# Designing a nanobody against a bacterial immunity protein 35 domain

The target is a bacterial immunity protein 35 domain-containing protein.

Target sequence: MSKAITLIEAKIKAYAYLKENPVLINRMELIIIDEYTIEFEYGWAFFYQTKKFIETGDIFDAIVVGALIVNKFTGNLFETGTARTAEEYIEEYVEECRSKF

Starting nanobody binder, numbered sequentially along the chain: QVQLVESGGGSVQAGGSLRLSCAASGSTGFIGLWGWFRQAPGKEREGVAALFRGIRKPYYADSVKGRFTVSLDNAKNTVYLQMNSLKPEDTALYYCAARVAVGSSSDPGGYKDYWGQGTQVTVSA

Predicted complex (target, then binder):
């Protein structure tokens, strides 16, 4: 019986992933925007942005990054691309998980 | 390689509405972020609204929340700014901007930023 992790545990994993990127951490503080989090069948997609952009609204303080998917059953983290919507990436992720039936 | 052309500016009385358009052309498939800025004479440029390709909810500056709405027509590569309940302090030159990621995932500093020429919005008391 696999035990699903909680949203709090998944968010901790997402922040740990962000801390491992010293270029981004050293240049800017990154915040997960809780109200944008998407929960779906296999876990969560988190969205993050610089604290400075949240404070200023200046797009040149913002970064262009994908969502962070954390699988609630495996704990694995996947960062999406930026060329499509998060919903499209989540749909592909779900299809990939289901094809292992 | 991206050109941005704003339109829709003009003069209105306080309480009026205007809709700005920003049409993008060229190599537009990788625009990840659109923004609207404004600059009044003698003031610094300020961000007004931003729209991320991957995020459903746009960002708005506090001074325009509830009055301004940004939207995107992906098919036309055109972003809009609907401005309602306009005030004289909204008078400014409004700019559209776009940020394109041109690097790889292993080169995070690979952005190219593009600006429009601006469109004037004048709100009289």
């Amino acid at each position: 019986m696999s035990k699903a992790i909680t949203l709090i545990e998944a968010k901790i994993k997402a922040y740990a992933y962000l801390k491992e990127n010293p270029v981004l951490i050293n240049r800017m503080e990154l915040i997960i925007i809780d109200e944008y989090t998407i929960e779906f069948e296999y876990g969560w997609a988190f969205f993050y942005q610089t604290k400075k952009f949240i404070e200023t609204g200046d797009i040149f303080d913002a970064i262009v990054v994908g969502a962070l998917i954390v699988n609630k059953f495996t704990g694995n983290l996947f960062e999406t691309g930026t060329a499509r919507t998060a919903e499209e990436y989540i749909e592909e992720y779900v299809e990939e998980c289901r094809s292992k039936f | 390689q991206v050109q941005l052309v704003e339109s829709g500016g003009g003069s209105v009385q306080a309480g009026g509405s205007l809709r700005l358009s920003c049409a993008a052309s060229g190599s537009t498939g990788f625009i990840g972020l659109w923004g609207w800025f404004r600059q009044a004479p003698g003031k610094e440029r300020e961000g007004v609204a931003a729209l991320f390709r991957g995020i459903r909810k746009p960002y708005y500056a506090d001074s325009v929340k509830g009055r301004f709405t940004v939207s995107l027509d992906n098919a036309k590569n055109t972003v809009y700014l609907q401005m309602n309940s306009l005030k004289p302090e909204d008078t400014a030159l409004y700019y559209c901007a776009a940020r394109v990621a041109v690097g790889s995932s292993s080169d995070p500093g690979g952005y190219k930023d593009y600006w429009g020429q601006g469109t004037q919005v004048t709100v009289s008391a």

All structures and binding outcomes here come from computer prediction, not laboratory measurement.

## The three binding loops

Q: What do the binder replacements L33→I in CDR1 and R99→W in CDR3 do together?

A: The pair is inferior by the score, so the starting sequence remains the working design. The model cannot place either nanobody reliably on the target, which leaves no contacts to explain the result and no way to separate the two effects.

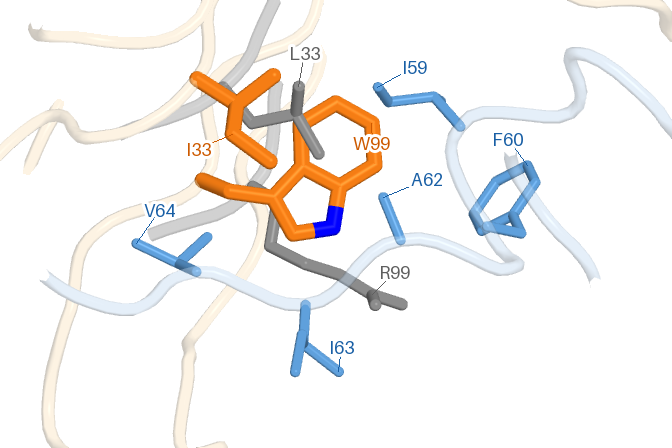
L33→I and R99→W, with old side chains in gray, new ones in orange and target I59, F60, A62, I63 and V64 in blue. Dashes in these pictures mark polar contacts in a single prediction; the discussion ignores those that don't recur across predictions.

Q: How does I55→M in CDR2 fare?

A: It is predicted to be neutral and is not kept. A branched hydrophobic side chain becomes a flexible one, and the binding position stays uncertain.

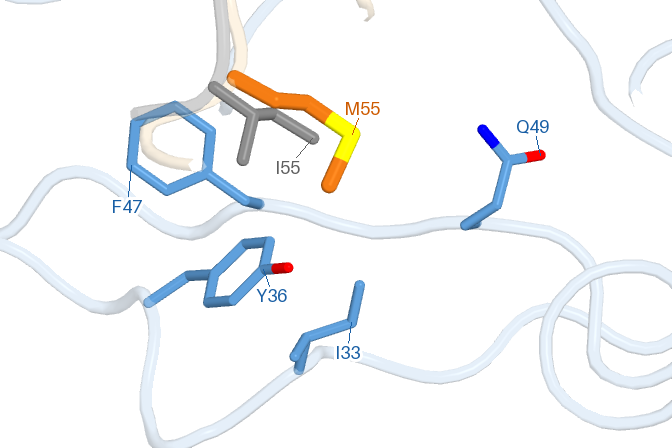
I55→M with target I33, Y36, F47 and Q49.

Q: What follows from G32→Y in CDR1?

A: The nanobody is more likely to bind, by the model, and Y32 enters the working design. The complex now has a well-defined predicted arrangement, in which the tyrosine rests against target V64 and hydrogen-bonds to the backbone of target V65. Glycine has no side chain to offer this hydrophobic loop, so the ring plausibly supplies a foothold.

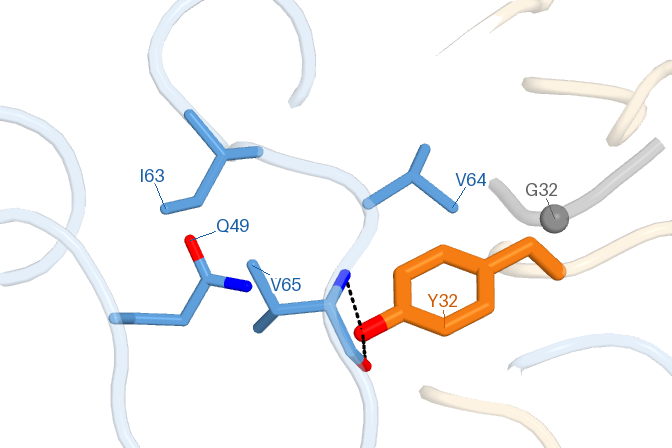
G32→Y with target Q49, I63, V64 and V65.

Q: What happens when Y32→F is combined with A98→M in CDR3?

A: This trial is predicted to be severely damaging, and both replacements are dropped. The model can no longer settle on a placement. Phenylalanine lacks the hydroxyl for bonding to target V65, while methionine adds bulk where A98 only grazes target I59. Either or both could be responsible.

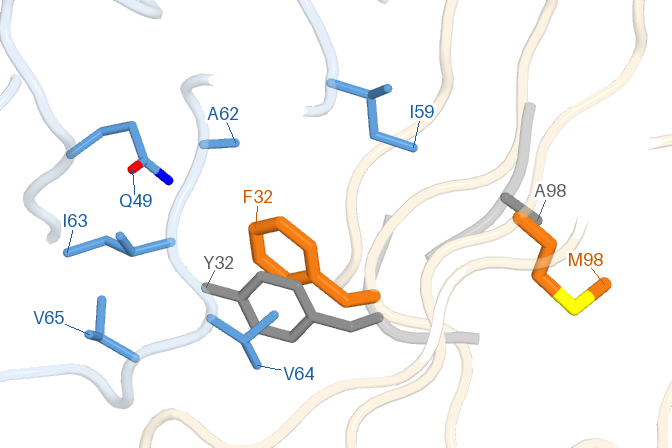
Y32→F and A98→M with target Q49, I59, A62, V64 and V65.

## The target surface from F53 to V65

Q: What is the effect of A50→W in CDR2?

A: It is expected to reduce affinity, so A50 stays. Alanine already meets target F53, and tryptophan reaches target G57 as well. Binder R99 gains contact with target I59, but binder F37 and R45 lose their contacts with target F60 and D58, respectively. The large ring may shift the neighboring framework out of position.

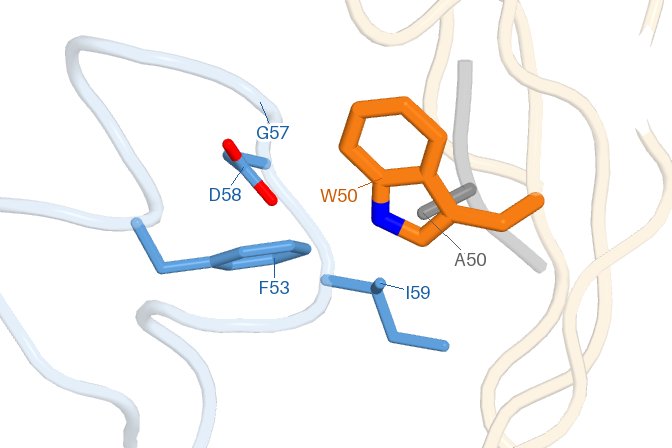
A50→W with target F53, G57, D58 and I59.

Q: How does the design respond to R99→N in CDR3?

A: By the model, it becomes far less likely to bind, and R99 is retained. Arginine hydrogen-bonds to the backbone of target I59 and A62 while lying against target F60 and V64. With asparagine, no dependable complex emerges. Asparagine can also donate hydrogen bonds, but it is probably too short to do both jobs.

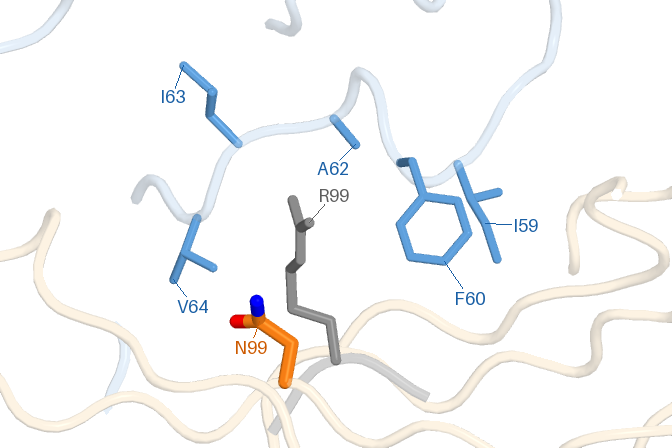
R99→N with target I59, F60, A62, I63 and V64.

Q: What about L33→H in CDR1?

A: The variant is inferior by the score and is set aside. Histidine keeps leucine's contact with target I59 and adds target A62. Binder F37 picks up target D58 and I59, and binder G47 forms a backbone hydrogen bond with target T56. However, binder Y32 loses its bond to target V65, and binder R45 leaves target D58 and F60. A polar ring may be a poor partner for the hydrophobic I59.

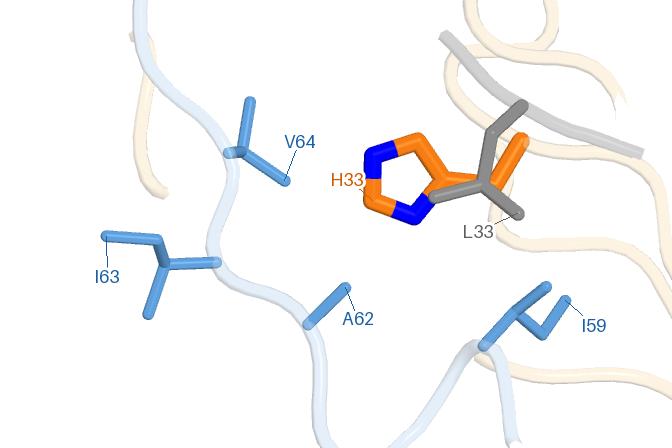
L33→H with target I59, A62, I63 and V64.

Q: What comes of pairing Y111→D with D113→E in CDR3?

A: The pair is expected to reduce affinity sharply and is discarded. In the working design, Y111 touches target V64 and D113 touches target F60, whereas the variant has no trustworthy placement. Trading an aromatic ring for a charge beside valine could be costly, but this trial does not isolate that replacement.

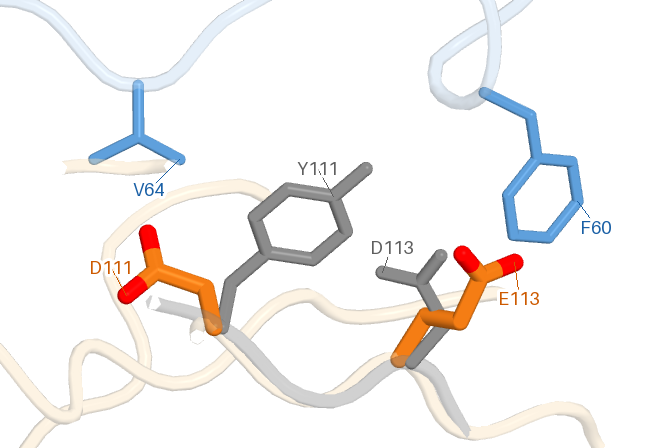
Y111→D and D113→E, laid onto the earlier design's pose, with target F60 and V64.

Q: How does Y32→H in CDR1 compare with the working design?

A: It is predicted to be advantageous, and H32 is carried forward. Histidine stays against target V64 but gives up the bond to target V65, so that bond appears dispensable here. Binder L33 now reaches target V64, while binder G47 and R99 gain hydrogen bonds to the target backbone at T56 and F60, respectively. Binder R45 loses its packing with target D58 and F60, as does binder Y59 with target I54. The smaller ring may let nearby residues settle more favorably.

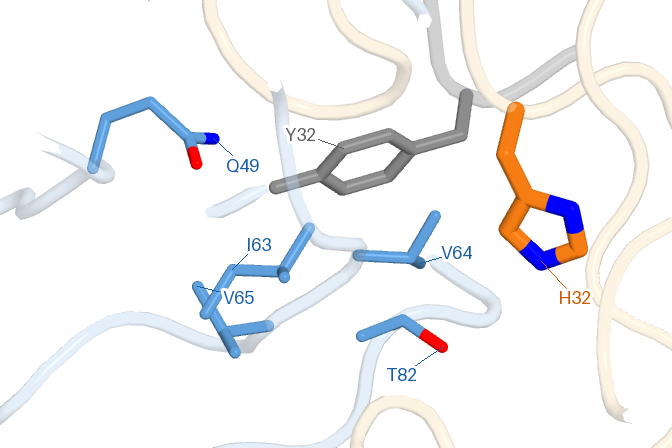
Y32→H with target Q49, I63, V64, V65 and T82.

## The CDR2 face and neighboring CDR1

Q: What do G54→N and I55→F in CDR2 do together?

A: They are expected to enhance affinity, and both join the working design. Binder G54 makes a backbone hydrogen bond with target A86, whereas N54 bonds to the backbone of target V65 and touches target T82. Binder F55 keeps isoleucine's contacts with target Y36 and F47 and adds target Q49. An amide suits exposed backbone and a ring suits aromatic neighbors, but neither can be credited alone.

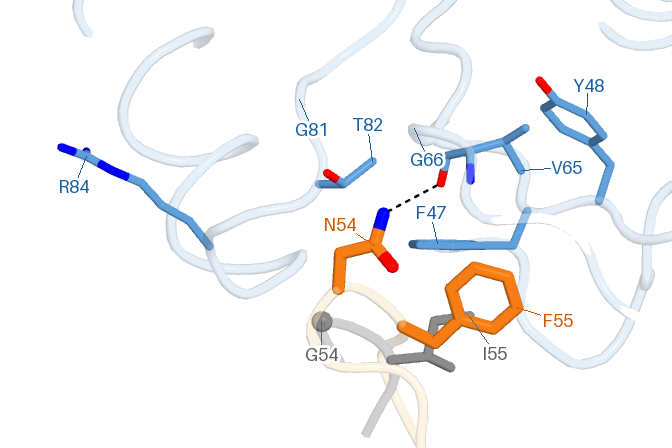
G54→N and I55→F with target F47, Y48, V65, G66, T82 and R84.

Q: What is the result of Y59→P in CDR2?

A: The variant is far inferior by the score, so Y59 remains. Tyrosine lies along target F53 and G57 and hydrogen-bonds to the backbone of target I54, while proline retains only F53. Binder G47 and P58 also lose their hydrogen bonds to target T56 and Y36, and binder A101 leaves target V64, though binder H32 gains a bond to target T82. Proline's short reach and constrained backbone probably disturb a broad area.

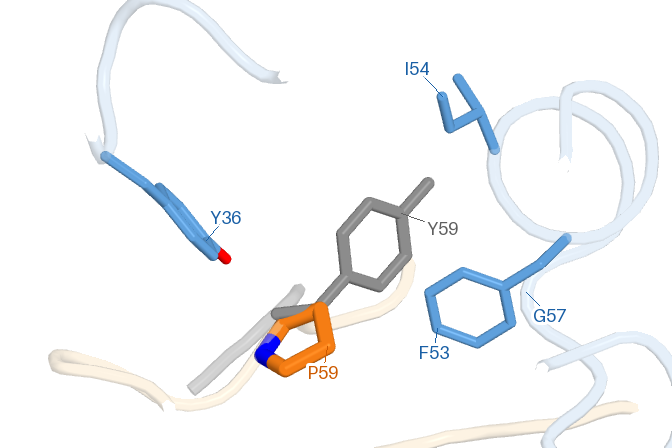
Y59→P with target Y36, F53, I54 and G57.

Q: How does L33→I in CDR1 fare on its own?

A: The model finds this nanobody more likely to bind, and I33 is adopted. Both side chains touch target I59 and V64, and binder S106 loses contact with target V23, so the contacts do not explain the gain. Isoleucine's branching may simply fit better. The result casts suspicion on R99→W in the first trial, although the surrounding sequence differs.

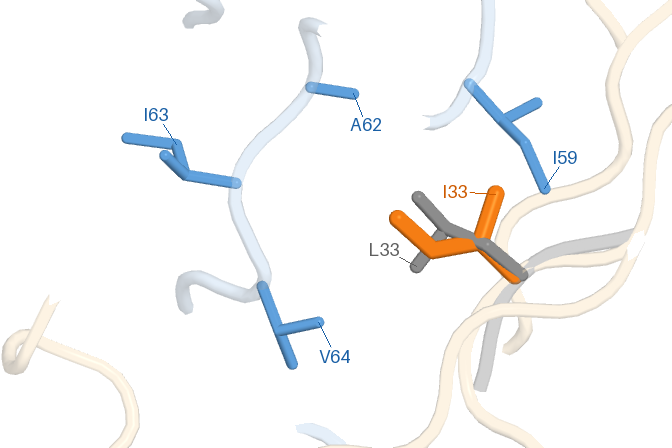
L33→I with target I59, A62, I63 and V64.

Q: What does F55→W in CDR2 bring?

A: It is predicted to be tolerated, with no clear gain, so F55 stays. Tryptophan adds target I33 to the contacts with target Y36, F47 and Q49. Binder R56 gains a salt bridge to target E87 but leaves target Y36, while binder F30 and Y59 lose target A83 and G57, respectively. These gains and losses seem to cancel.

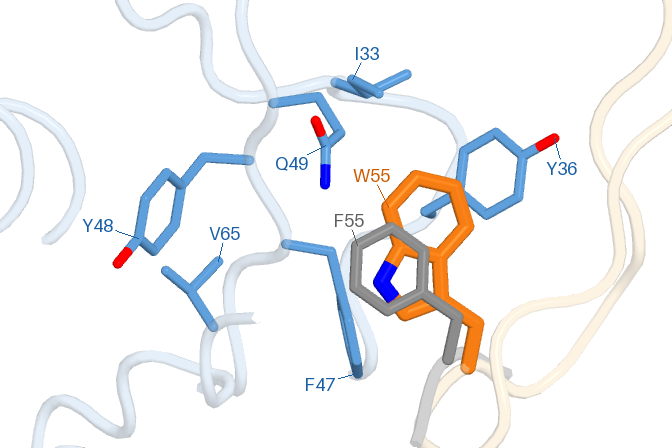
F55→W with target I33, Y36, F47, Y48 and Q49.

## Positions across CDR1, CDR3 and CDR2

Q: What happens with H32→Y in the present working design?

A: Restoring tyrosine is expected to reduce affinity, and H32 is kept. Both rings meet target V64, and tyrosine also touches target T82 without recovering its earlier bond to target V65. Binder R99 gains a hydrogen bond to the backbone of target I59, but binder A101 loses target V64. Histidine is thus preferred in two sequence backgrounds, perhaps because it takes less room.

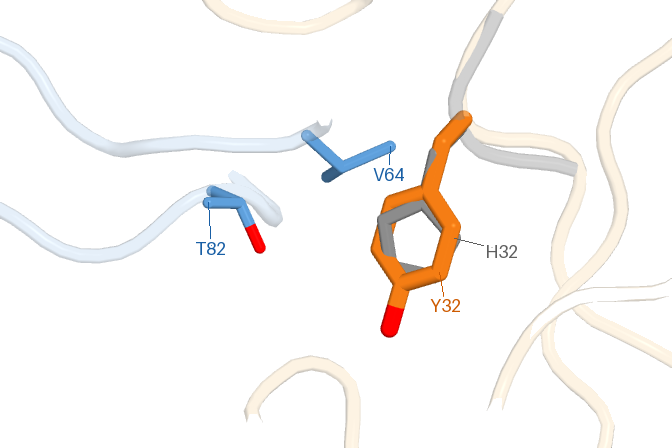
H32→Y with target V64 and T82.

Q: What is the effect of G109→N in CDR3?

A: The two designs are about equal by the score, and G109 remains. Neither residue makes lasting contact with the target, which probably explains the indifference. Binder S106 regains target V23 with no evident benefit.

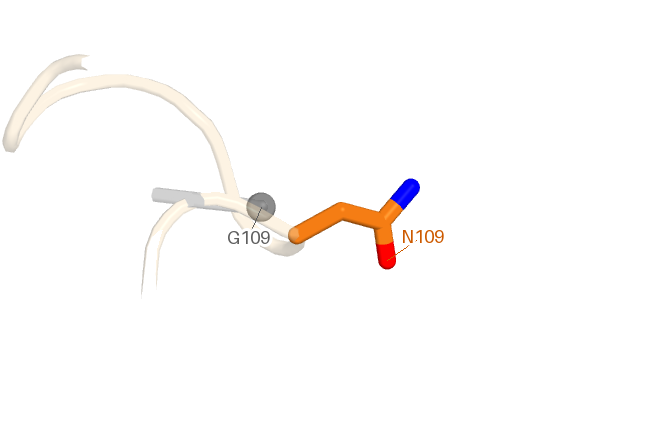
G109→N, with no target residue near enough to be drawn.

Q: How does the design respond to F55→A in CDR2?

A: The replacement is predicted to be damaging and is not adopted. Phenylalanine covers target Y36, F47 and Q49, whereas alanine scarcely reaches F47. Elsewhere, target I59 gains contact with binder F37 and loses it with binder A97. Since tryptophan is tolerated, this aromatic patch appears to favor a large hydrophobic partner.

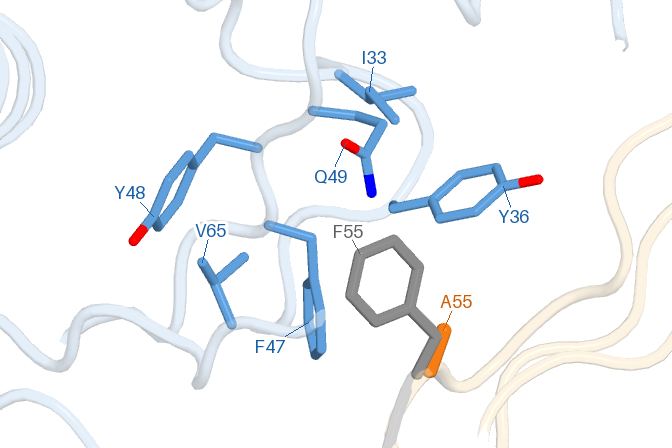
F55→A with target I33, Y36, F47, Y48 and Q49.

## The whole interface

The best design carries G32→H, L33→I, G54→N and I55→F. By the model, it is far more likely to bind than the starting nanobody, and its interface is predicted with confidence.

Final sequence: QVQLVESGGGSVQAGGSLRLSCAASGSTGFIHIWGWFRQAPGKEREGVAALFRNFRKPYYADSVKGRFTVSLDNAKNTVYLQMNSLKPEDTALYYCAARVAVGSSSDPGGYKDYWGQGTQVTVSA

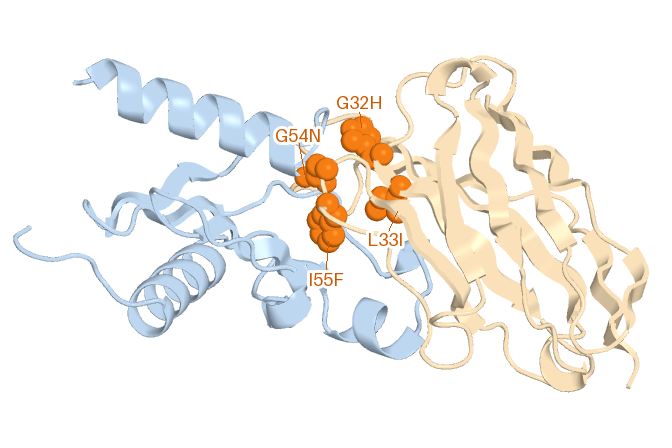
The final complex, with the target in pale blue, the binder in pale orange and side chains that differ from the start as orange spheres.

The predictions favor a binder that covers the target's hydrophobic I59, F60 and V64 while hydrogen-bonding to the nearby backbone. On the binder, that means a compact polar ring at 32, a branched hydrophobic side chain at 33 and the long reach of arginine at 99. Binder Y111 and D113, tested only as a pair, are also worth preserving.

In CDR2, the predictions favor a large aromatic side chain at 55 against target Y36, F47 and Q49, with a small residue at 50 and tyrosine at 59 around target F53. Asparagine at binder 54 offers a bond to the backbone of target V65, though its separate contribution is unknown.

The predictions argue against bulk at binder 50, a polar ring at 33, proline at 59 and much shorter side chains at 55 or 99. They also caution against judging a side chain by its own new contacts, since these can come with losses elsewhere in the interface.